# Reshaping a nanobody against a Steinernema dynein light chain

Our target is a dynein light chain from Steinernema: MADAHMSIVKSTLTPTQKSFAIQCASESLEMYANNKSQLYKRIAREFNDKFGSGWQCCSDSDVECDEAICLKMDSTNIVIFKRKK

Our starting binder is a nanobody of 122 residues: QVQLVESGGGSVQPGESLRLSCQASGRDFLIQAMAWYRQAPGKQRELVARIGALGRIDYGDSAWGRFTISRDNTRNTVYLQMTSLNVEDTAVYYCNGIFFDLDPDVTIREYWGRGTQVTVSS

Co-folded model of the target and the binder:
Amino acid sequence: MADAHMSIVKSTLTPTQKSFAIQCASESLEMYANNKSQLYKRIAREFNDKFGSGWQCCSDSDVECDEAICLKMDSTNIVIFKRKK
Amino acid sequence: QVQLVESGGGSVQPGESLRLSCQASGRDFLIQAMAWYRQAPGKQRELVARIGALGRIDYGDSAWGRFTISRDNTRNTVYLQMTSLNVEDTAVYYCNGIFFDLDPDVTIREYWGRGTQVTVSS
């Protein structure tokens, strides 16, 4: 029995973006749990497809950006962000 | 706090079609995935089809080529279109849902419907 938990460490995204981030991170982790390069690439692609260009995804929470969400699921950090110009 | 309600089951003859529906209702949830499972008498419950929040679809072996899963996000409803039914498709069909419960953190929870009977007989 596993109650999986995802923590939202911080977020400056809209409610729609936040909901999509949760869904996208969860689905991508199911697909790429053992391949973090593909994990972050998939998440960035999904965000760019839905919300327009400029979105990136990585494990580092210290990026300088206007719009970001930091998620933690199990031992995996997922930071989705749009870098300031 | 999510409820799953199936409908559309019934009795049909071999070769006919049925469309099952499952509606999710409740407060403060996000859909991660919804699925159809089935269980025939004396057999283990098996996956028929699963659709994820981003639209990824996985079909079980029993659904190959004959069944189609789809979702209406505005109604939180998933459908199973079944065609070319045969007697081996007779089973109770269960709606399954994996949802995010948004209080206080995001928790992933699994829910099951009561099931709907599909009977294929001549």

Let's begin with the site, numbering each chain sequentially rather than by an antibody convention. The nanobody's CDR1 and CDR2 loops lie along a target helix running through S19, Q23 and E30. Binder L54 reaches target F20, C24 and E46, while binder Q32 and R50 make polar contacts with target E30. In CDR3, binder F100 rests against the same helix, and V106 to I108 run alongside the target strand at A4 to M6.

All the structures and binding outcomes here are computer predictions, and none is measured. Mutations always refer to the binder. We compare each mutant with the incumbent, the best design up to that point.

## 1. I98R

With I98R, predicted affinity increases sharply, and this mutant becomes the incumbent. Neither isoleucine nor arginine at this CDR3 position keeps a steady contact with the target, so direct contacts don't explain the gain. A positive charge might suit the acidic E27 and E30 on the target helix, or arginine might help shape the loop, but both ideas are inferences.

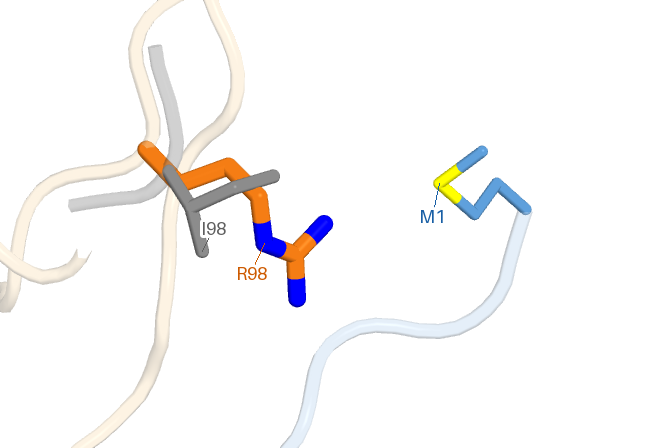
I98R near target M1, with the old side chain in gray, the new one in orange and target residues in blue. Dashes in these pictures mark polar contacts in a single prediction; a bond that most other predictions lack is treated as absent in the text.

## 2. Q32N+L54W+D105Q

Q32N+L54W+D105Q is predicted to bind far more weakly. In the incumbent, Q32 hydrogen-bonds to target E30, L54 nestles against target F20, Q23, C24 and E46, and D105 hydrogen-bonds to target H5. The mutant has no reliable placement, so we cannot read its contacts. Asparagine's shorter reach and tryptophan's bulk are both plausible problems.

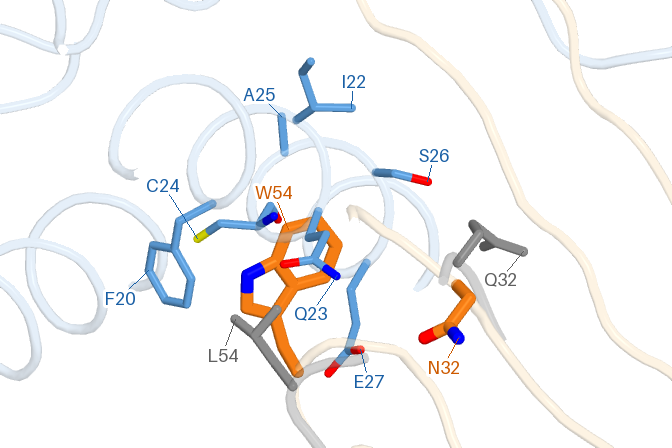
L54W and Q32N, laid onto the earlier design's pose, with target F20 and I22 through E27.

## 3. V106L

V106L leaves predicted affinity essentially unchanged, and we keep valine. Both residues pair their backbone with target M6 and set their side chain against target M6, I8 and I22. Nearby, binder T107 gains a hydrogen bond to target H5, while binder F100 loses touch with target Q23. This hydrophobic patch seems to accept an extra carbon without rewarding it.

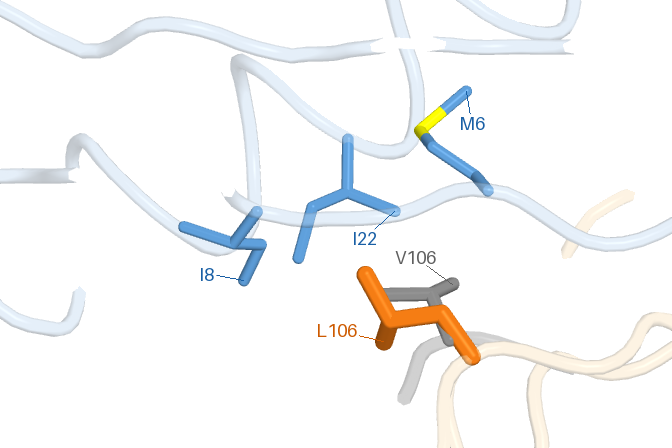
V106L with target M6, I8 and I22.

## 4. Q32S+T107Y+E110L

The predicted effect of Q32S+T107Y+E110L is strongly negative. Beforehand, Q32 bonds to target E30, T107 grazes target A4 and H5, and E110 rests against target M1. Afterwards, no dependable binding arrangement emerges. Serine may be too short to reach the glutamate, but the two CDR3 changes could equally be responsible.

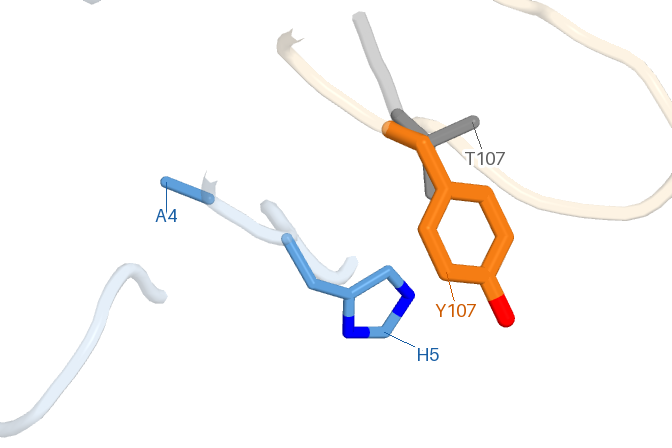
T107Y with target A4 and H5.

## 5. L54F

L54F lowers predicted affinity, so leucine stays. Phenylalanine keeps the contacts with target F20, Q23, C24 and E46, keeps the backbone hydrogen bond to target E27, and even adds packing against E27. Notice that touching more of the target need not mean fitting better. Perhaps this spot suits a branched aliphatic side chain better than a broad, flat ring.

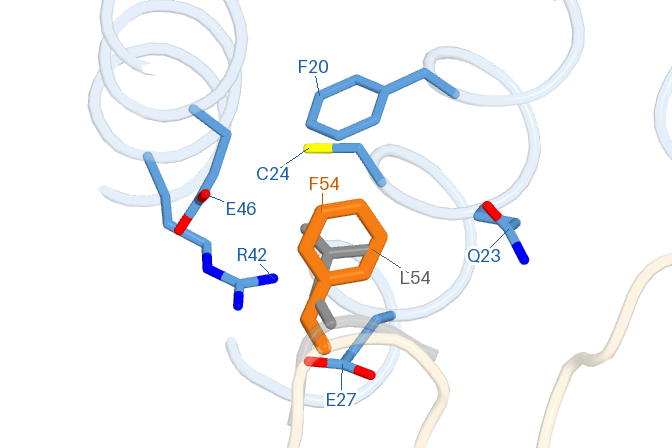
L54F with target F20, Q23, C24, E27, R42 and E46.

## 6. G52P+G55N+I108N

For G52P+G55N+I108N, predicted affinity is much lower. The two CDR2 glycines only brush target E27, while I108 lies against target A4 and pairs with its backbone. The mutant cannot be positioned with any certainty. Proline could distort CDR2, and asparagine removes a hydrophobic side chain from the strand pairing, but we cannot separate these effects.

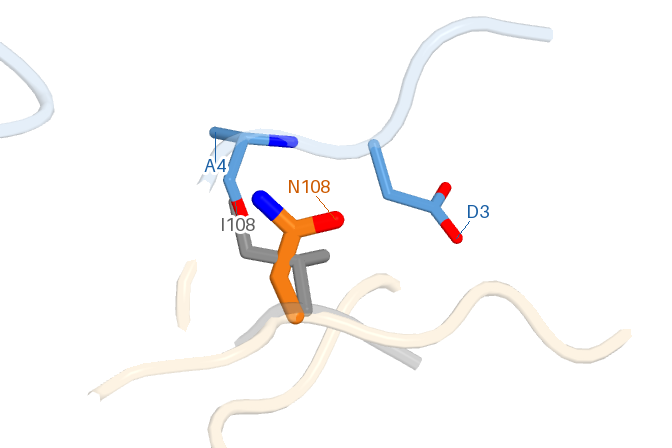
I108N with target D3 and A4.

## 7. G52F+V106L+I108L

G52F+V106L+I108L is predicted to bind more tightly, and all three mutations join I98R in the new incumbent. Where glycine hardly reached target E27, F52 lies against both E27 and E30, plausibly covering their carbon stems. The two leucines preserve the contacts of the residues they replace, including the backbone pairing with target M6 and A4.

Elsewhere, binder R98 now forms a salt bridge with target E30, binder F100 trades target Q23 for M6, and binder T107 bonds to target H5. Binder A53 loses its backbone bond to target E27. Since V106L was neutral alone, G52F and I108L are the likelier contributors, though neither is isolated.

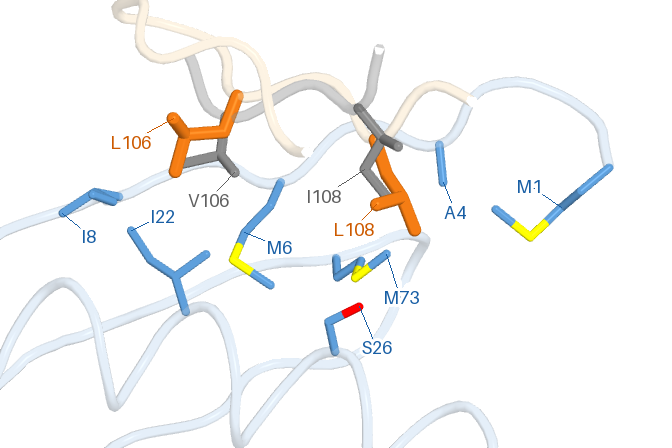
V106L and I108L with target M1, A4, M6, I8, I22, S26 and M73.

## 8. A53D

With A53D, predicted affinity decreases steeply. Alanine in this CDR2 position sits against target Q23, and aspartate keeps that contact while adding a hydrogen bond to it. Why might that be a poor bargain? A carboxylate is costly to strip of water, and this one arrives near target E27, another negative charge. Those costs may outweigh the new bond.

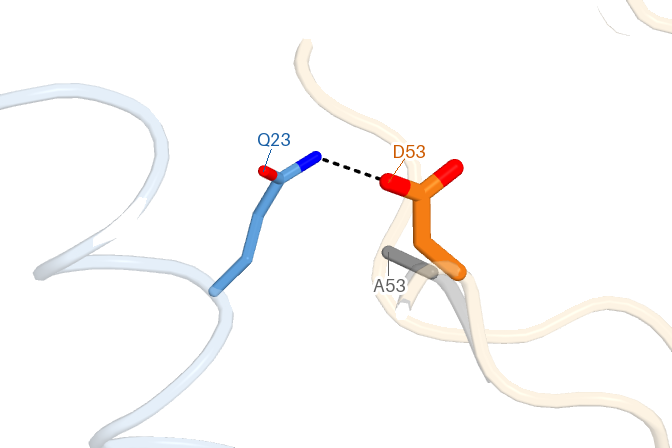
A53D with target Q23.

## 9. Q32H

Q32H makes no appreciable difference to predicted affinity, and glutamine remains. In the incumbent, Q32 hydrogen-bonds to target S26 and E30. Histidine does the same and also leans against S26. It appears that either polar side chain can do this CDR1 job.

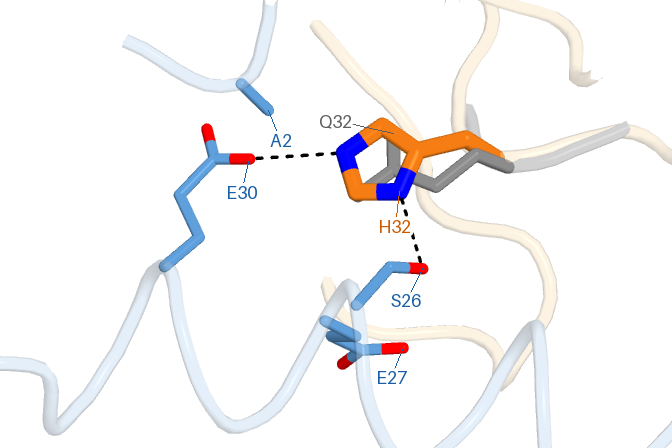
Q32H with target A2, S26, E27 and E30.

## 10. L54Q+F100Y+L106F

Predicted affinity falls a long way with L54Q+F100Y+L106F. Q54 still meets target F20, Q23 and C24, but loses leucine's contact with target E46 and its backbone bond to E27. Y100 retains phenylalanine's contacts and adds a hydrogen bond to target S26. F106 keeps leucine's partners, although neighboring T107 lets go of target H5. A polar side chain at 54 is a reasonable suspect, as is crowding by the larger CDR3 residues.

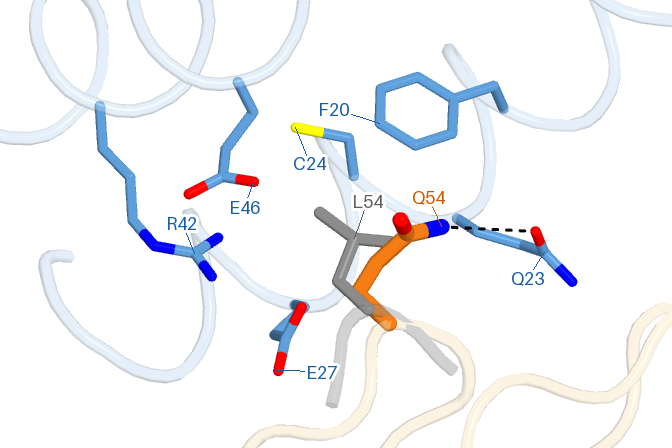
L54Q with target F20, Q23, C24, E27, R42 and E46.

## 11. Q32R+F52L+D105G

Q32R+F52L+D105G is predicted to bind about as tightly as the incumbent, which we retain. R32 keeps the hydrogen bond to target S26, reaches E27, and turns the E30 contact into a salt bridge. L52 touches target E27 but, unlike phenylalanine, misses E30. Position 105 only skims the target strand before and after. Gains and losses may cancel here, or each change may simply be tolerated.

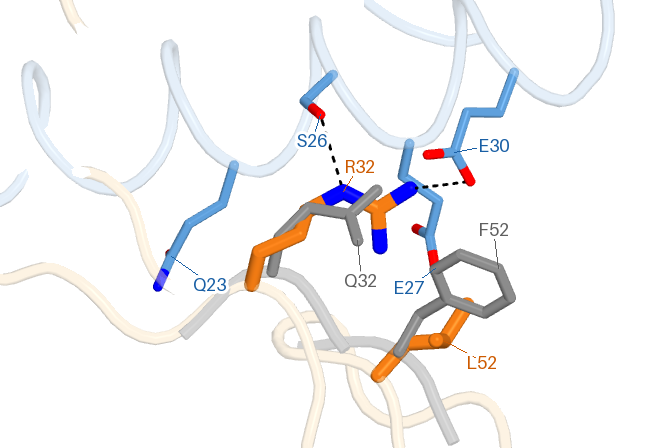
Q32R and F52L with target Q23, S26, E27 and E30.

## 12. L54I+R98S+L106R

L54I+R98S+L106R has a large negative predicted effect. I54 keeps leucine's packing partners but loses the backbone bond to target E27. S98 gives up arginine's salt bridge to target E30. R106 preserves the backbone pairing with target M6, yet loses I22 and brings a charge to a hydrophobic patch. Any of these could contribute.

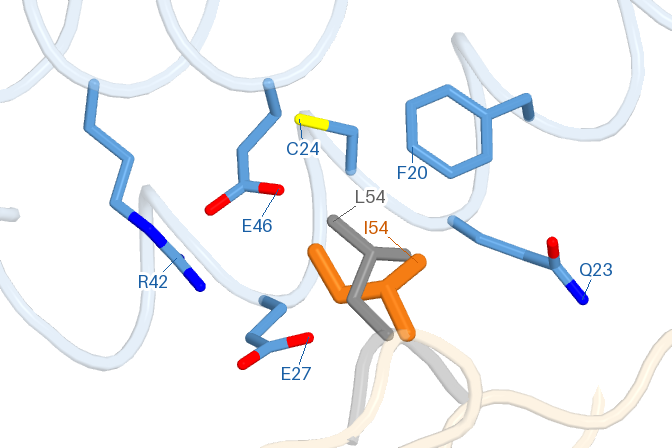
L54I with target F20, Q23, C24, E27, R42 and E46.

## 13. L54P+R98I+E110P

L54P+R98I+E110P is predicted to bind much more weakly, and its position on the target is left uncertain. Proline has no backbone NH to donate, which could break the bond that L54 makes to target E27. R98I removes the partner of target E30 and reverses our earlier gain. E110 has only a glancing contact with target M1, though proline there might still disturb CDR3.

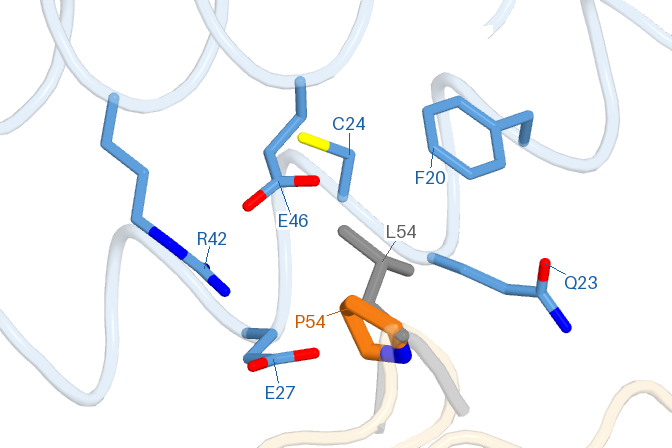
L54P, laid onto the earlier design's pose, with target F20, Q23, C24, E27, R42 and E46.

## 14. L30Y+F52L+D105N

Predicted affinity is far lower for L30Y+F52L+D105N. Y30 keeps leucine's contacts with target S19 and I22 but loses Q23, and binder I31 and L54 lose their hold on Q23 as well. L52 again misses target E30, and position 105 stays peripheral. F52L also appeared in a neutral mutant, so suspicion leans toward tyrosine unsettling the fit along the helix, although this is not isolated.

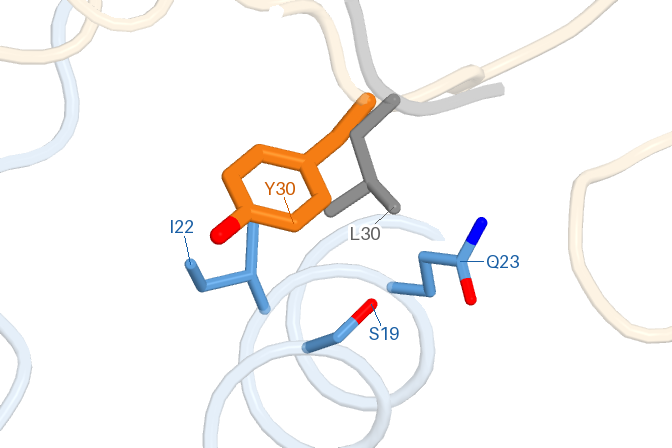
L30Y with target S19, I22 and Q23.

## 15. R98K+T107N+L108V

With R98K+T107N+L108V, predicted affinity decreases. Lysine keeps the positive charge but not the salt bridge to target E30. N107 still hydrogen-bonds to target H5, without threonine's packing against D3 and H5. V108 loses both the packing and the backbone bond at target A4, and binder R109 loses its salt bridge to target D3. Even conservative substitutions, taken together, appear to loosen this end of the strand pairing.

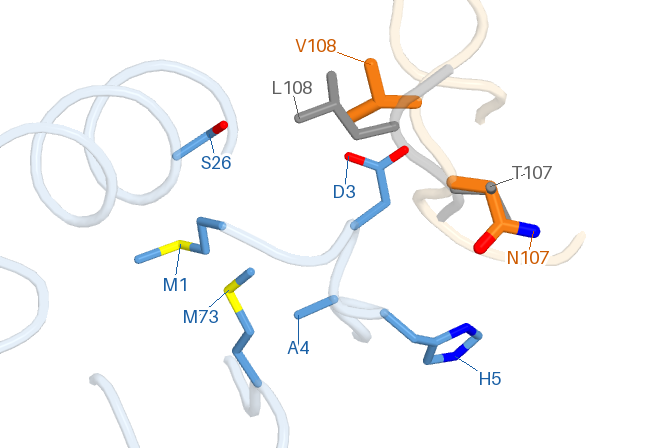
T107N and L108V with target M1, D3, A4, H5, S26 and M73.

## 16. D28G+I31P+Q32K

The predicted effect of D28G+I31P+Q32K is negative. Position 28 has no lasting target contact either way, and P31 preserves the backbone bond to target Q23. K32 keeps the bond to target S26 and forms salt bridges with target D3 and E30. Meanwhile, binder T107 and R109 both lose D3. Lysine may be taking a partner away from CDR3, or glycine and proline may be altering the shape of CDR1.

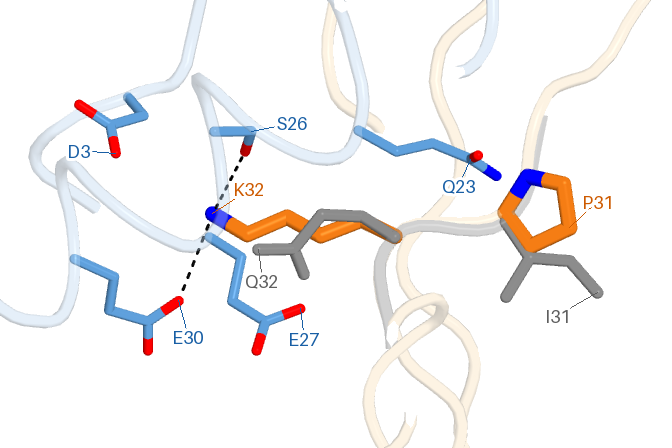
Q32K and I31P with target D3, Q23, S26, E27 and E30.

## 17. L108K

L108K is predicted to bind more weakly. Lysine keeps leucine's backbone bond and packing at target A4, and adds a hydrogen bond to target S26 and a salt bridge to E30. Next door, however, binder T107 loses its grip on target H5. Binder Q32 and R98 already engage E30 in the incumbent, so another partner may offer too little to repay a disturbed strand.

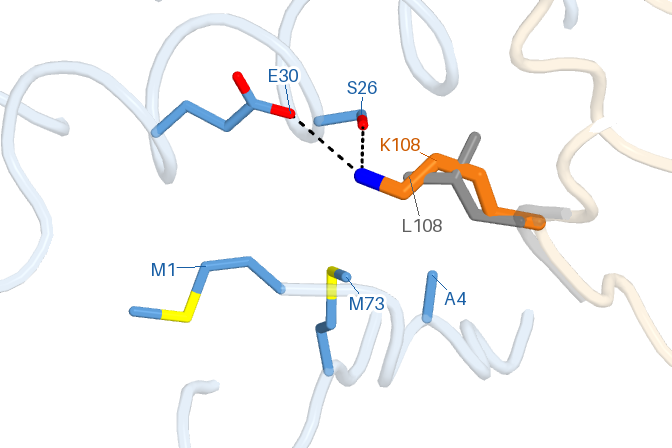
L108K with target M1, A4, S26, E30 and M73.

## 18. I31L+F100D+L108Q

I31L+F100D+L108Q brings a large drop in predicted affinity, with no trustworthy bound arrangement. In the incumbent, I31 bonds to target Q23 through its backbone, F100 lies against target M6, I22 and S26, and L108 covers target A4. Replacing both of those hydrophobic CDR3 side chains with polar ones, one of them charged, is a plausible cause.

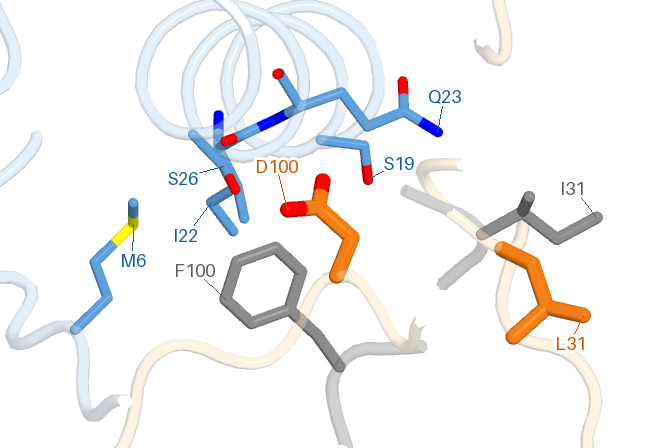
F100D and I31L, laid onto the earlier design's pose, with target M6, S19, I22, Q23 and S26.

## 19. R98L+F100M+D105G

For R98L+F100M+D105G, predicted affinity is again far lower. L98 only brushes target E30, where arginine formed a salt bridge. M100 keeps target M6 and I22 but loses S26, and G105 gives up an already faint contact with the strand. Given the earlier single change from isoleucine to arginine, returning a hydrophobic residue to 98 probably accounts for part of the loss.

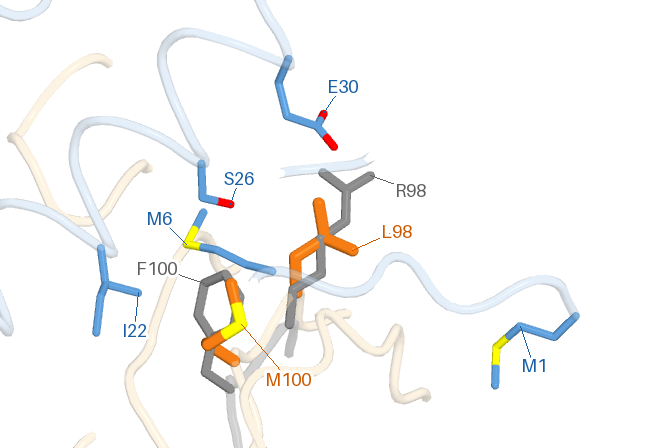
F100M and R98L with target M1, M6, I22, S26 and E30.

## What this target wants

The best design overall is mutant 7, carrying G52F+I98R+V106L+I108L: QVQLVESGGGSVQPGESLRLSCQASGRDFLIQAMAWYRQAPGKQRELVARIFALGRIDYGDSAWGRFTISRDNTRNTVYLQMTSLNVEDTAVYYCNGRFFDLDPDLTLREYWGRGTQVTVSS

It is predicted to bind far more tightly than the starting nanobody, and its modelled interface is moderately confident.

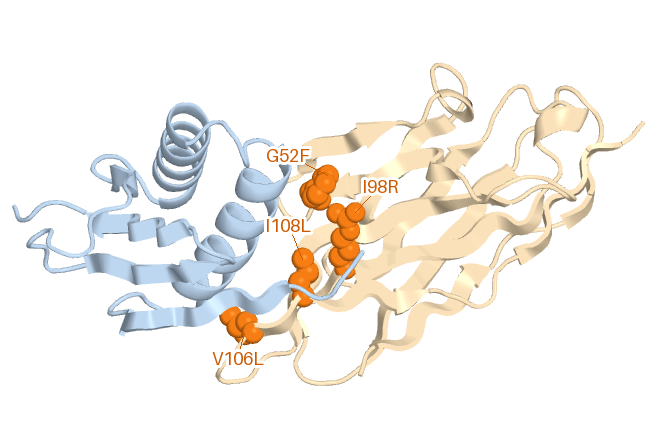
The final complex, with the target in pale blue, the binder in pale orange and side chains that differ from the start as orange spheres.

Along the target helix, the predictions favor a compact hydrophobic fit: binder L30 against target S19 and I22, a small A53 against Q23, and L54 against F20 and C24. Every mutant that replaces L54 fares worse, though only phenylalanine is tested alone. Binder F52 adds cover over target E27 and E30, with its individual contribution unresolved.

Around target E30, they favor arginine at binder position 98, the clearest single gain, although its salt bridge appears only after further mutations. Position 32 suits a hydrogen-bonding side chain that reaches target S26 and E30, with glutamine and histidine about equal.

Along the target strand, they favor intact backbone pairing from binder 106 and 108 to target M6 and A4, with T107 holding H5 between them. Valine or leucine serves at 106, leucine is preferred to lysine at 108, and binder F100 spans the strand and the helix.

They disfavor aspartate at 53, an aromatic ring at 54, and combinations that remove R98 or put polar residues at the hydrophobic CDR3 positions. An added hydrogen bond or salt bridge is no guarantee of higher predicted affinity, as A53D and L108K both show.